# Nanobody variants against a bacterial thioredoxin family protein

A cysteine, set between a glycine and a proline just ahead of a helix, was the most distinctive residue of this site on a bacterial thioredoxin family protein. The structures and binding effects described here came from a computer model, so they are presumably sensible estimates, but none was measured.

Target sequence: MPTPRIELLWWPGCPSHPRAKTMLAEALREHGLDPERIEARQVLTLEEARAEAFVGSPTIRISGVDIAPPDDPTPALTCRLYFDRDGRPGPLPDPRDLRDALDRAISTA

Starting nanobody (VHH): QLQLVESGGGLVQAGGSMRLSCAASRNLDYVMVGWHRQAPGKQRELVAKIFGDYGQYADSVKGRFTISRDNTKNTVYLQMNSLKVEDTAVYYCAALDHEEEKFYWGQGTQVTVSS

The two are predicted to dock like this:
């Protein structure tokens, strides 16, 4: 059974990616997946952002699908604004959205 | 410890323009600043946000509103053109400091668009 592709895209101008990686690693362990499978990729230029369809840092994709799809898909070197399930804004996605994305990807694989 | 002070609100006729200002108590490095609005009986919604040089907008305001920043004044602006009665709301400046991972709200400024 193939395991899902796990991507973390980040831009160094936004400092939240280490905590995003930690949160992602925890969710993977809870699902029996190896955190070493995280494909971390740095995005440094607008050309790279366009090629990756990168809308801001951090971006987490499971099987090529953003766990919190952006309303505005315009590529940009910027920080993302996420909303948790209580509607609170923050620099990281709600861990429950990450876990649900992993559940879906594992069930479909 | 980031304080935000909005100014520039008031009464304007439909089709008119208005510029809101949000003055921050310190520099905005690693700070995303946004404008949110709350119309009577509605939930607060994000209108526009800016980090660095990149502004992003809600669909309802694209092409009419422009967010910008002046780092020498630690100030973010919302230029609102072609105003509609539906734009009537209290407008709040908000900031997310990505280093502190803390979110800050201003006190709000009333914008009233009359037909």
């Amino acid at each position: 059974m193939p395991t899902p592709r796990i991507e973390l895209l980040w831009w160094p101008g936004c400092p939240s990616h280490p905590r995003a990686k930690t949160m992602l690693a925890e969710a993977l362990r809870e699902h029996g997946l190896d955190p070493e499978r995280i494909e971390a990729r740095q995005v440094l230029t607008l050309e790279e952002a366009r090629a990756e369809a990168f809308v801001g840092s951090p971006t987490i994709r499971i099987s090529g699908v953003d766990i919190a799809p952006p309303d505005d898909p315009t590529p940009a070197l910027t920080c993302r604004l996420y909303f948790d399930r209580d509607g609170r804004p923050g620099p990281l996605p709600d861990p429950r959205d990450l876990r649900d994305a992993l559940d879906r990807a594992i069930s479909t694989a | 410890q980031l304080q935000l002070v909005e100014s520039g609100g008031g009464l304007v006729q439909a089709g008119g323009s208005m510029r809101l200002s949000c003055a921050a108590s310190r520099n905005l490095d690693y700070v995303m600043v946004g404008w949110h609005r709350q119309a009577p009986g509605k939930q607060r919604e994000l209108v526009a946000k800016i980090f660095g040089d990149y502004g992003q907008y809600a669909d309802s305001v694209k092409g009419r509103f422009t967010i910008s920043r002046d780092n020498t004044k630690n100030t973010v602006y919302l230029q609102m053109n072609s105003l509609k009665v539906e734009d009537t709301a209290v407008y709040y400046c908000a900031a997310l400091d990505h280093e502190e991972e803390k979110f800050y709200w201003g006190q709000g400024t009333q914008v009233t668009v009359s037909s």

Residues were numbered sequentially along each chain, without an antibody numbering scheme. All mutations were in the binder, and each variant was made from the best design so far and compared with it.

## The three CDRs

The first variant combined M to G at position 32, in CDR1, with H to I at position 98, in CDR3. The starting design could not be placed reliably on the target, so its residues had no assignable contacts. The mutant was predicted to bind less avidly than the start. Its placement was also uncertain, leaving the decline unexplained.

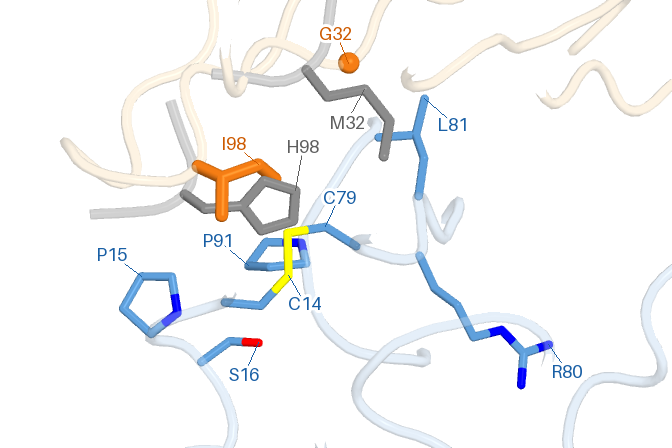
H to I at position 98 and M to G at position 32 near target C14, C79 and L81, with old side chains gray, new ones orange and target residues blue. In every panel, a dashed line is a polar contact in that particular model; a bond that most other predictions lack is treated as absent in the text.

Y to F at position 54, in CDR2, removed a hydroxyl, while L to Y at position 96, in CDR3, added an aromatic ring. Our model suggested that the pair hindered recognition of the target. No dependable complex emerged to show why.

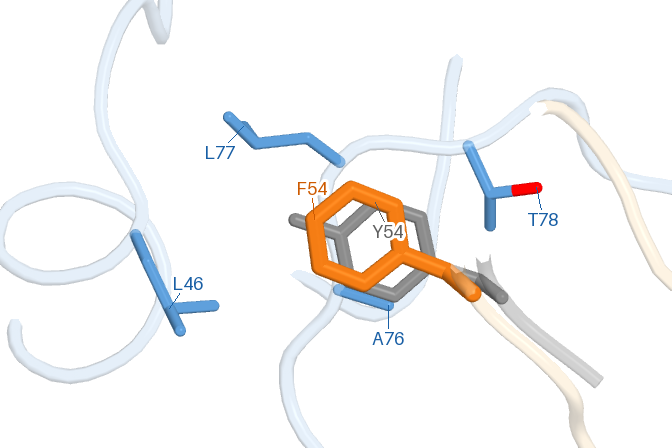
Y to F at position 54, near target A76, L77 and T78.

F to T at position 51 took a ring out of CDR2, and E to M at position 99 took a charge out of CDR3. Judging by the prediction, together they probably impaired binding. The binder's position remained unresolved, and neither mutation could be singled out.

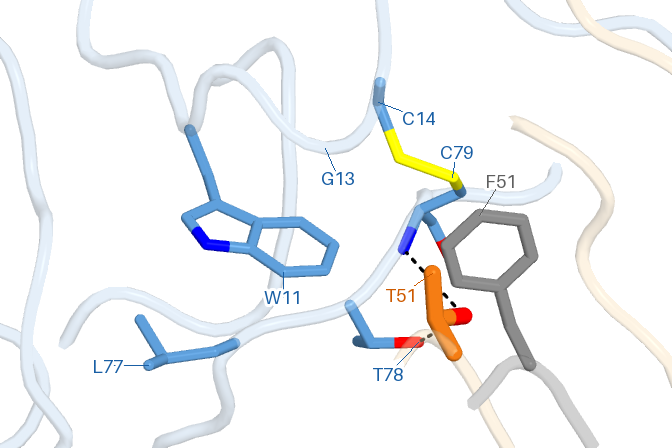
F to T at position 51, near target W11, T78 and C79.

F to Q at position 51 came with Q to Y at position 56, both in CDR2. It seemed that they left predicted affinity lower, again without trustworthy contacts to interpret. The start remained the best design so far.

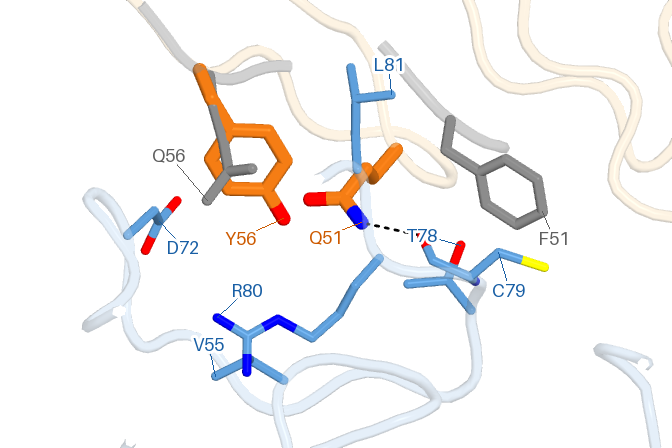
F to Q at position 51 and Q to Y at position 56 near target T78, C79 and R80, with the old binder laid onto the new pose.

Y to I at position 54 put a branched aliphatic residue in CDR2, while E to A at position 101 trimmed an acidic one in CDR3. In simulations of the complex, this variant bound far more favorably than the start. It took up a defined position, with binder I54 against target T78 and binder A101 against target R19 and P91. Smaller, nonpolar side chains may have let the loops settle onto the surface, although the two contributions could not be separated. Both mutations were carried forward.

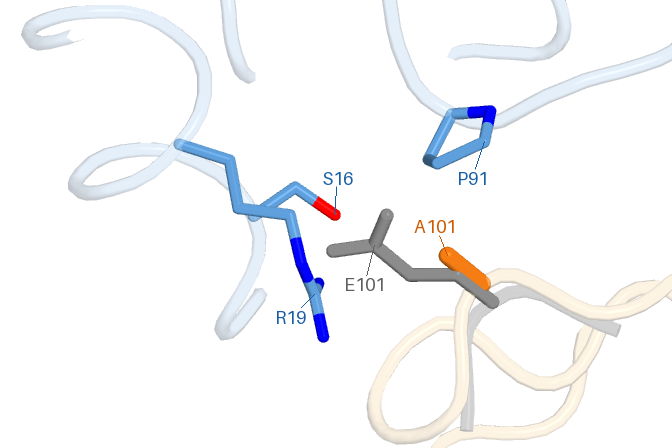
E to A at position 101, near target S16, R19 and P91.

## The surface around target C14 and C79

F to M at position 51 replaced a ring that now rested on target W11 and C79. The mutant was expected to bind far less avidly than the best design so far, and it could no longer be placed with confidence. Methionine is hydrophobic but flexible, which suggested that this spot needed a flat, rigid ring as well as nonpolar character.

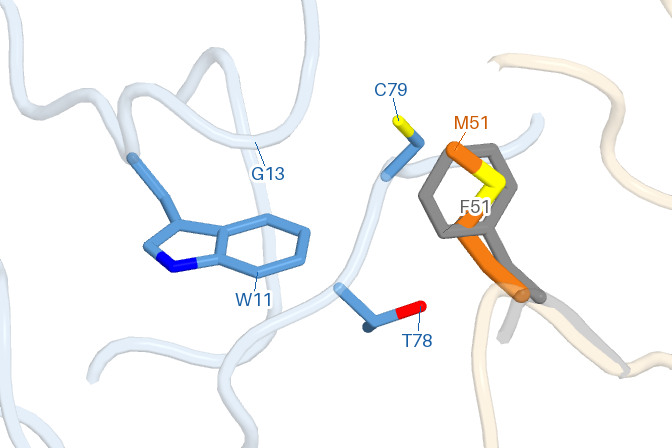
F to M at position 51, near target W11 and C79.

M to E at position 32 was paired with H to D at position 98. Binder M32 had touched target C79 and L81. Binder H98 had lain against target C14, P15, C79 and P91, with a hydrogen bond to S16 and another from its own backbone to R19. Our model suggested that the pair greatly hindered recognition, and it gave no reliable arrangement. Burying carboxylates on this largely nonpolar patch was a plausible cost, though either mutation might have dominated.

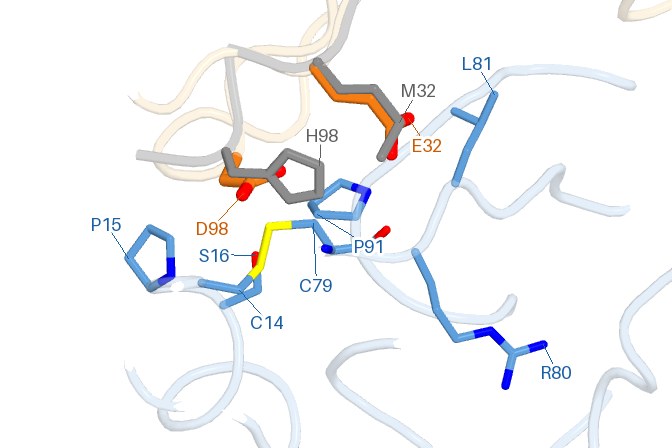
H to D at position 98 and M to E at position 32 near target C14, C79 and L81, with the variant laid onto the earlier design's pose.

H to Y at position 98, made alone, put a larger ring among the same target cysteines and prolines. By the prediction, it probably improved binding a great deal. Binder Y98 kept those contacts and the backbone bond to target R19. It gave up the bond to target S16, but touched target R80 and hydrogen bonded to its backbone. Elsewhere, binder L46 lost contact with target L81. Tyrosine's length likely let it cover the nonpolar patch while reaching a backbone partner with its hydroxyl. The mutation was kept.

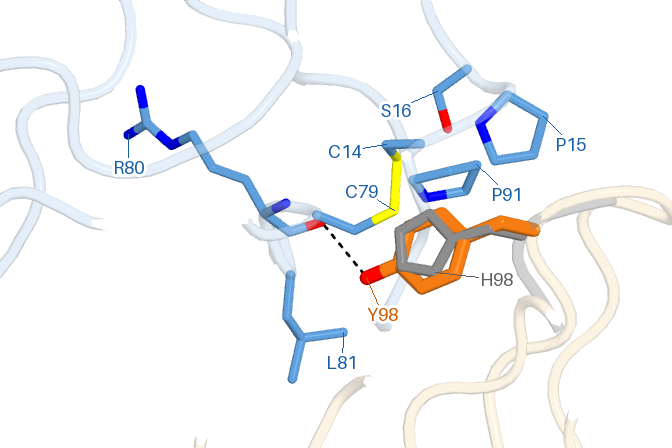
H to Y at position 98, near target C14, P15, C79, R80 and P91.

## The flanks at target P15, L81 and P89

Y to G at position 30 removed a CDR1 ring that leaned on target P15, and Y to L at position 57 changed a CDR2 residue with no persistent target contact. The pair seemed to leave predicted affinity about where it was. Neither new residue engaged the target steadily, while binder framework residues H36 and L46 met target F83 and L81, respectively. The P15 contact may have been dispensable, or offset by these gains. Neither mutation was kept.

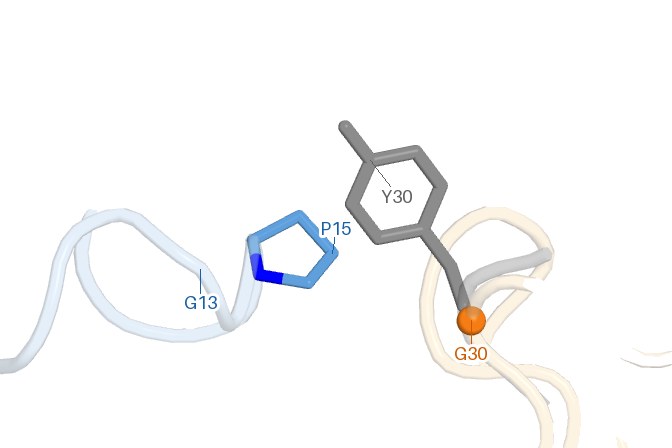
Y to G at position 30, near target G13 and P15.

K to V at position 49 shortened a CDR2 side chain that lay against target L81. In simulations, the variant bound about as favorably as the best design so far and was not adopted. Valine only grazed L81, but binder L46 reached target L81 and F83, and binder H36 reached F83. The lysine's charge appeared to be unnecessary.

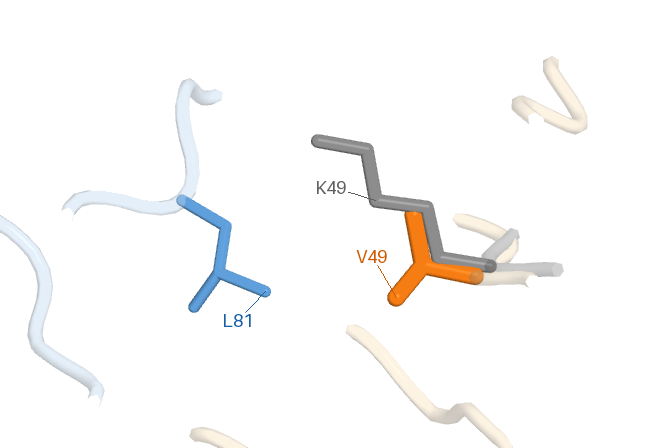
K to V at position 49, beside target L81.

E to L at position 99 and F to V at position 103 both altered CDR3. Binder E99 had touched target P15 and bonded through its backbone to target R19, while binder F103 had rested on target P89. The double mutant was predicted to bind more avidly than the best design so far. The new residues kept the proline contacts, though position 99 lost its hydrogen bond and binder Y98 no longer packed against target R80. Binder H36 gained target F83, and binder L46 gained L81 and F83. Shedding charge or bulk may have eased the fit, but the framework contacts alone were no explanation, having appeared before without benefit. Both mutations were carried forward.

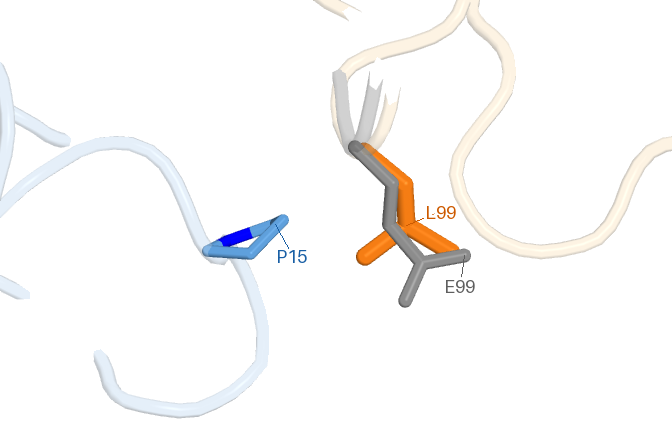
E to L at position 99, beside target P15.

L to H at position 99 put a polar ring where leucine had met target P15. Our model suggested that recognition was essentially unaffected. Histidine kept that contact and restored the backbone bond to target R19, implying that neither the bond nor an aliphatic side chain was decisive. Leucine stayed.

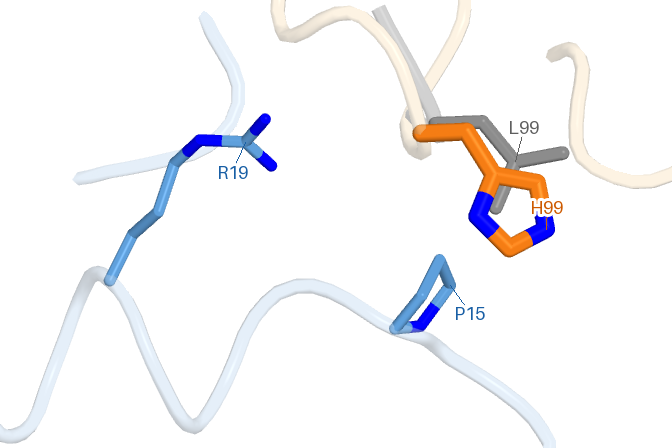
L to H at position 99, near target P15 and R19.

I to T at position 54 was combined with V to P at position 103. Binder I54 had only brushed target L77 and T78, and binder V103 had sat against target P89. The pair seemed to leave predicted affinity lower. Threonine contacted T78, and binder A101 gained contact with target P91, but the new proline scarcely reached P89 and binder L46 lost target F83. Proline may have constrained the base of CDR3 unfavorably, although a cost from the more polar threonine could not be excluded.

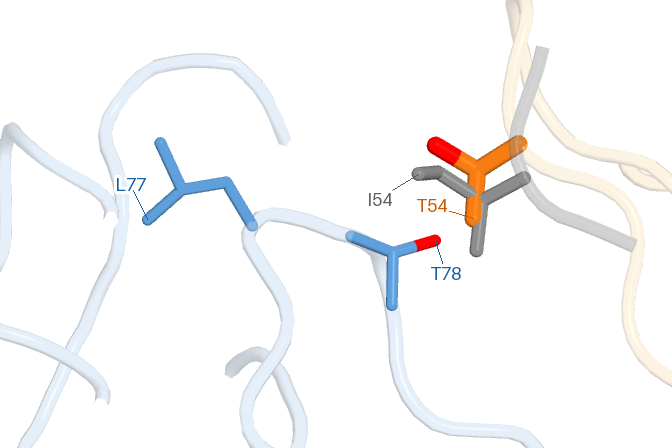
I to T at position 54, near target L77 and T78.

## The target loop from W11 to P15

F to E at position 51 substituted a carboxylate for the ring lying on target W11 and C79. According to the model, this probably impaired binding severely. The complex became uncertain, consistent with losing the ring and bringing a charge to nonpolar neighbors.

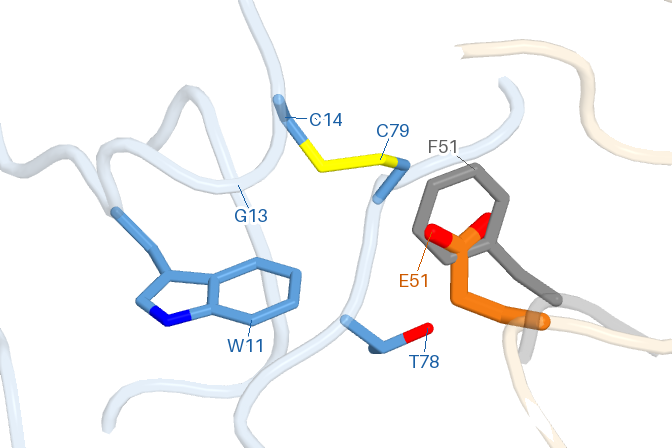
F to E at position 51, near target W11, C14 and C79.

F to S at position 51 exchanged the same ring for a small polar group. In simulations, the variant bound far less favorably than the best design so far. Serine hydrogen bonded to target T78 but did not contact W11 or C79. Binder Y98 lost its backbone bond to target R19, and binder H36 shifted from target F83 to P89. The new hydrogen bond apparently could not make up for the aromatic packing.

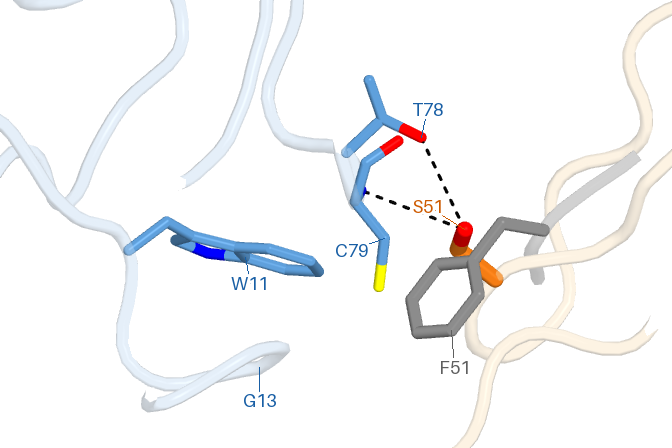
F to S at position 51, near target W11, T78 and C79.

F to P at position 51 offered target W11 and C79 a small aliphatic ring instead. The mutant was expected to bind far less avidly, and its orientation on the target was unresolved. Proline lacks the reach and flat face of phenylalanine, and it may also have distorted CDR2.

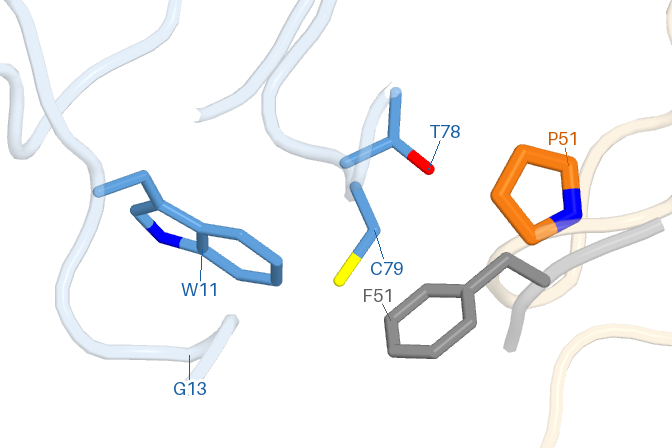
F to P at position 51 near target W11 and C79, with the variant laid onto the earlier design's pose.

M to V at position 32 accompanied Y to W at position 98. Binder M32 had touched target C79 and L81, while binder Y98 had covered target C14, P15, C79 and P91 and bonded to R19 and the R80 backbone. Our model suggested that the pair strongly hindered recognition, with no credible placement remaining. Valine may have been too short, or tryptophan too bulky and unable to reproduce the hydroxyl's bond; the variant did not distinguish these.

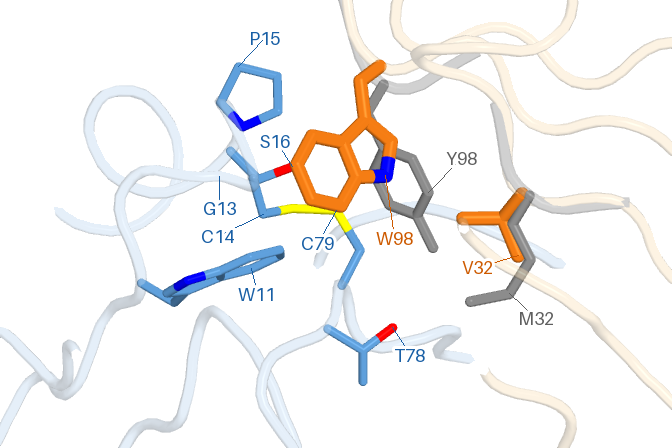
Y to W at position 98 and M to V at position 32 near target C14, P15 and C79, with the variant laid onto the earlier design's pose.

F to Y at position 51 added a hydroxyl to the ring on target W11 and C79, while V to L at position 103 lengthened the residue on target P89. By the prediction, the pair probably made little difference to binding. Tyrosine preserved the ring contacts and bonded to the backbone of target G13, and leucine touched target R88 as well as P89. Retaining an aromatic ring likely explained the tolerance, but the extra contacts brought no evident gain. Neither mutation was kept.

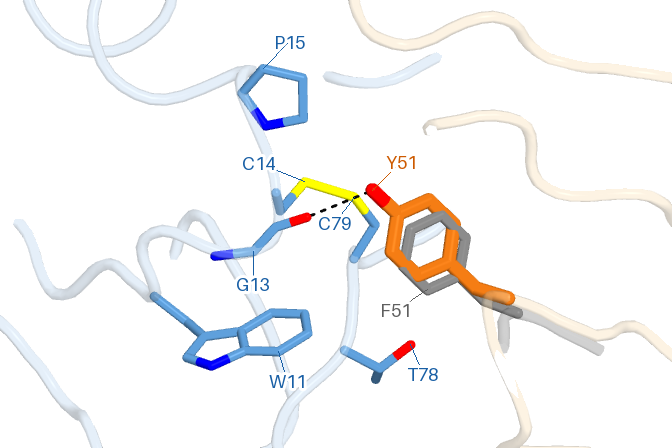
F to Y at position 51, near target W11, G13 and C79.

L to W at position 99 enlarged the side chain against target P15. It seemed to leave predicted affinity about unchanged, so leucine was retained. Like histidine, tryptophan touched P15 and regained the backbone bond to target R19, suggesting a position open enough for quite different shapes.

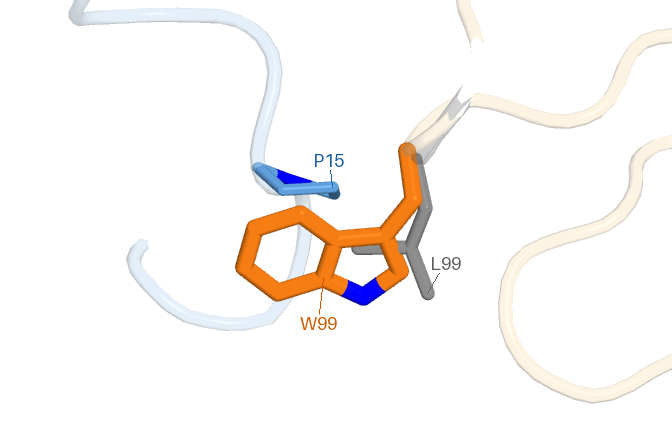
L to W at position 99, beside target P15.

## The interface as a whole

The best design overall carried Y to I at position 54, H to Y at position 98, E to L at position 99, E to A at position 101 and F to V at position 103. It was predicted to bind far better than the start, with a confidently modelled interface.

Final nanobody: QLQLVESGGGLVQAGGSMRLSCAASRNLDYVMVGWHRQAPGKQRELVAKIFGDIGQYADSVKGRFTISRDNTKNTVYLQMNSLKVEDTAVYYCAALDYLEAKVYWGQGTQVTVSS

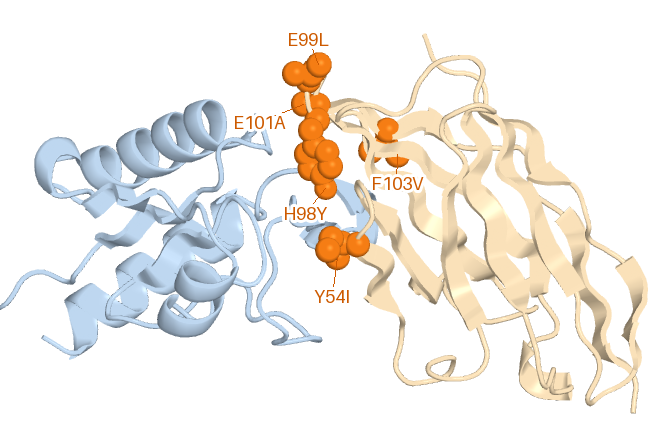
The whole final complex, with the target pale blue, the binder pale orange and side chains that differ from the start as orange spheres.

The predictions favored aromatic residues at binder positions 51 and 98, both meeting target C79. Tyrosine suited position 98, where it covered cysteines and prolines and reached the target's R80 backbone. Position 51 favored phenylalanine against target W11, with tyrosine tolerated in a double mutant. Around them, binder M32, H36 and L46 covered target C79, L81 and F83, while binder L96, V103 and W105 lined target P89 to P91, though none of these was tested alone.

Small or medium nonpolar residues were favored at binder positions 54, 101 and 103, on the evidence of paired mutations. Positions 30, 49 and 57 tolerated the substitutions tried, and position 99 accepted leucine, histidine or tryptophan. The predictions argued most clearly against any nonaromatic residue at position 51. They also disfavored every joint replacement tried at positions 32 and 98, including a pair of acids facing the target's nonpolar center.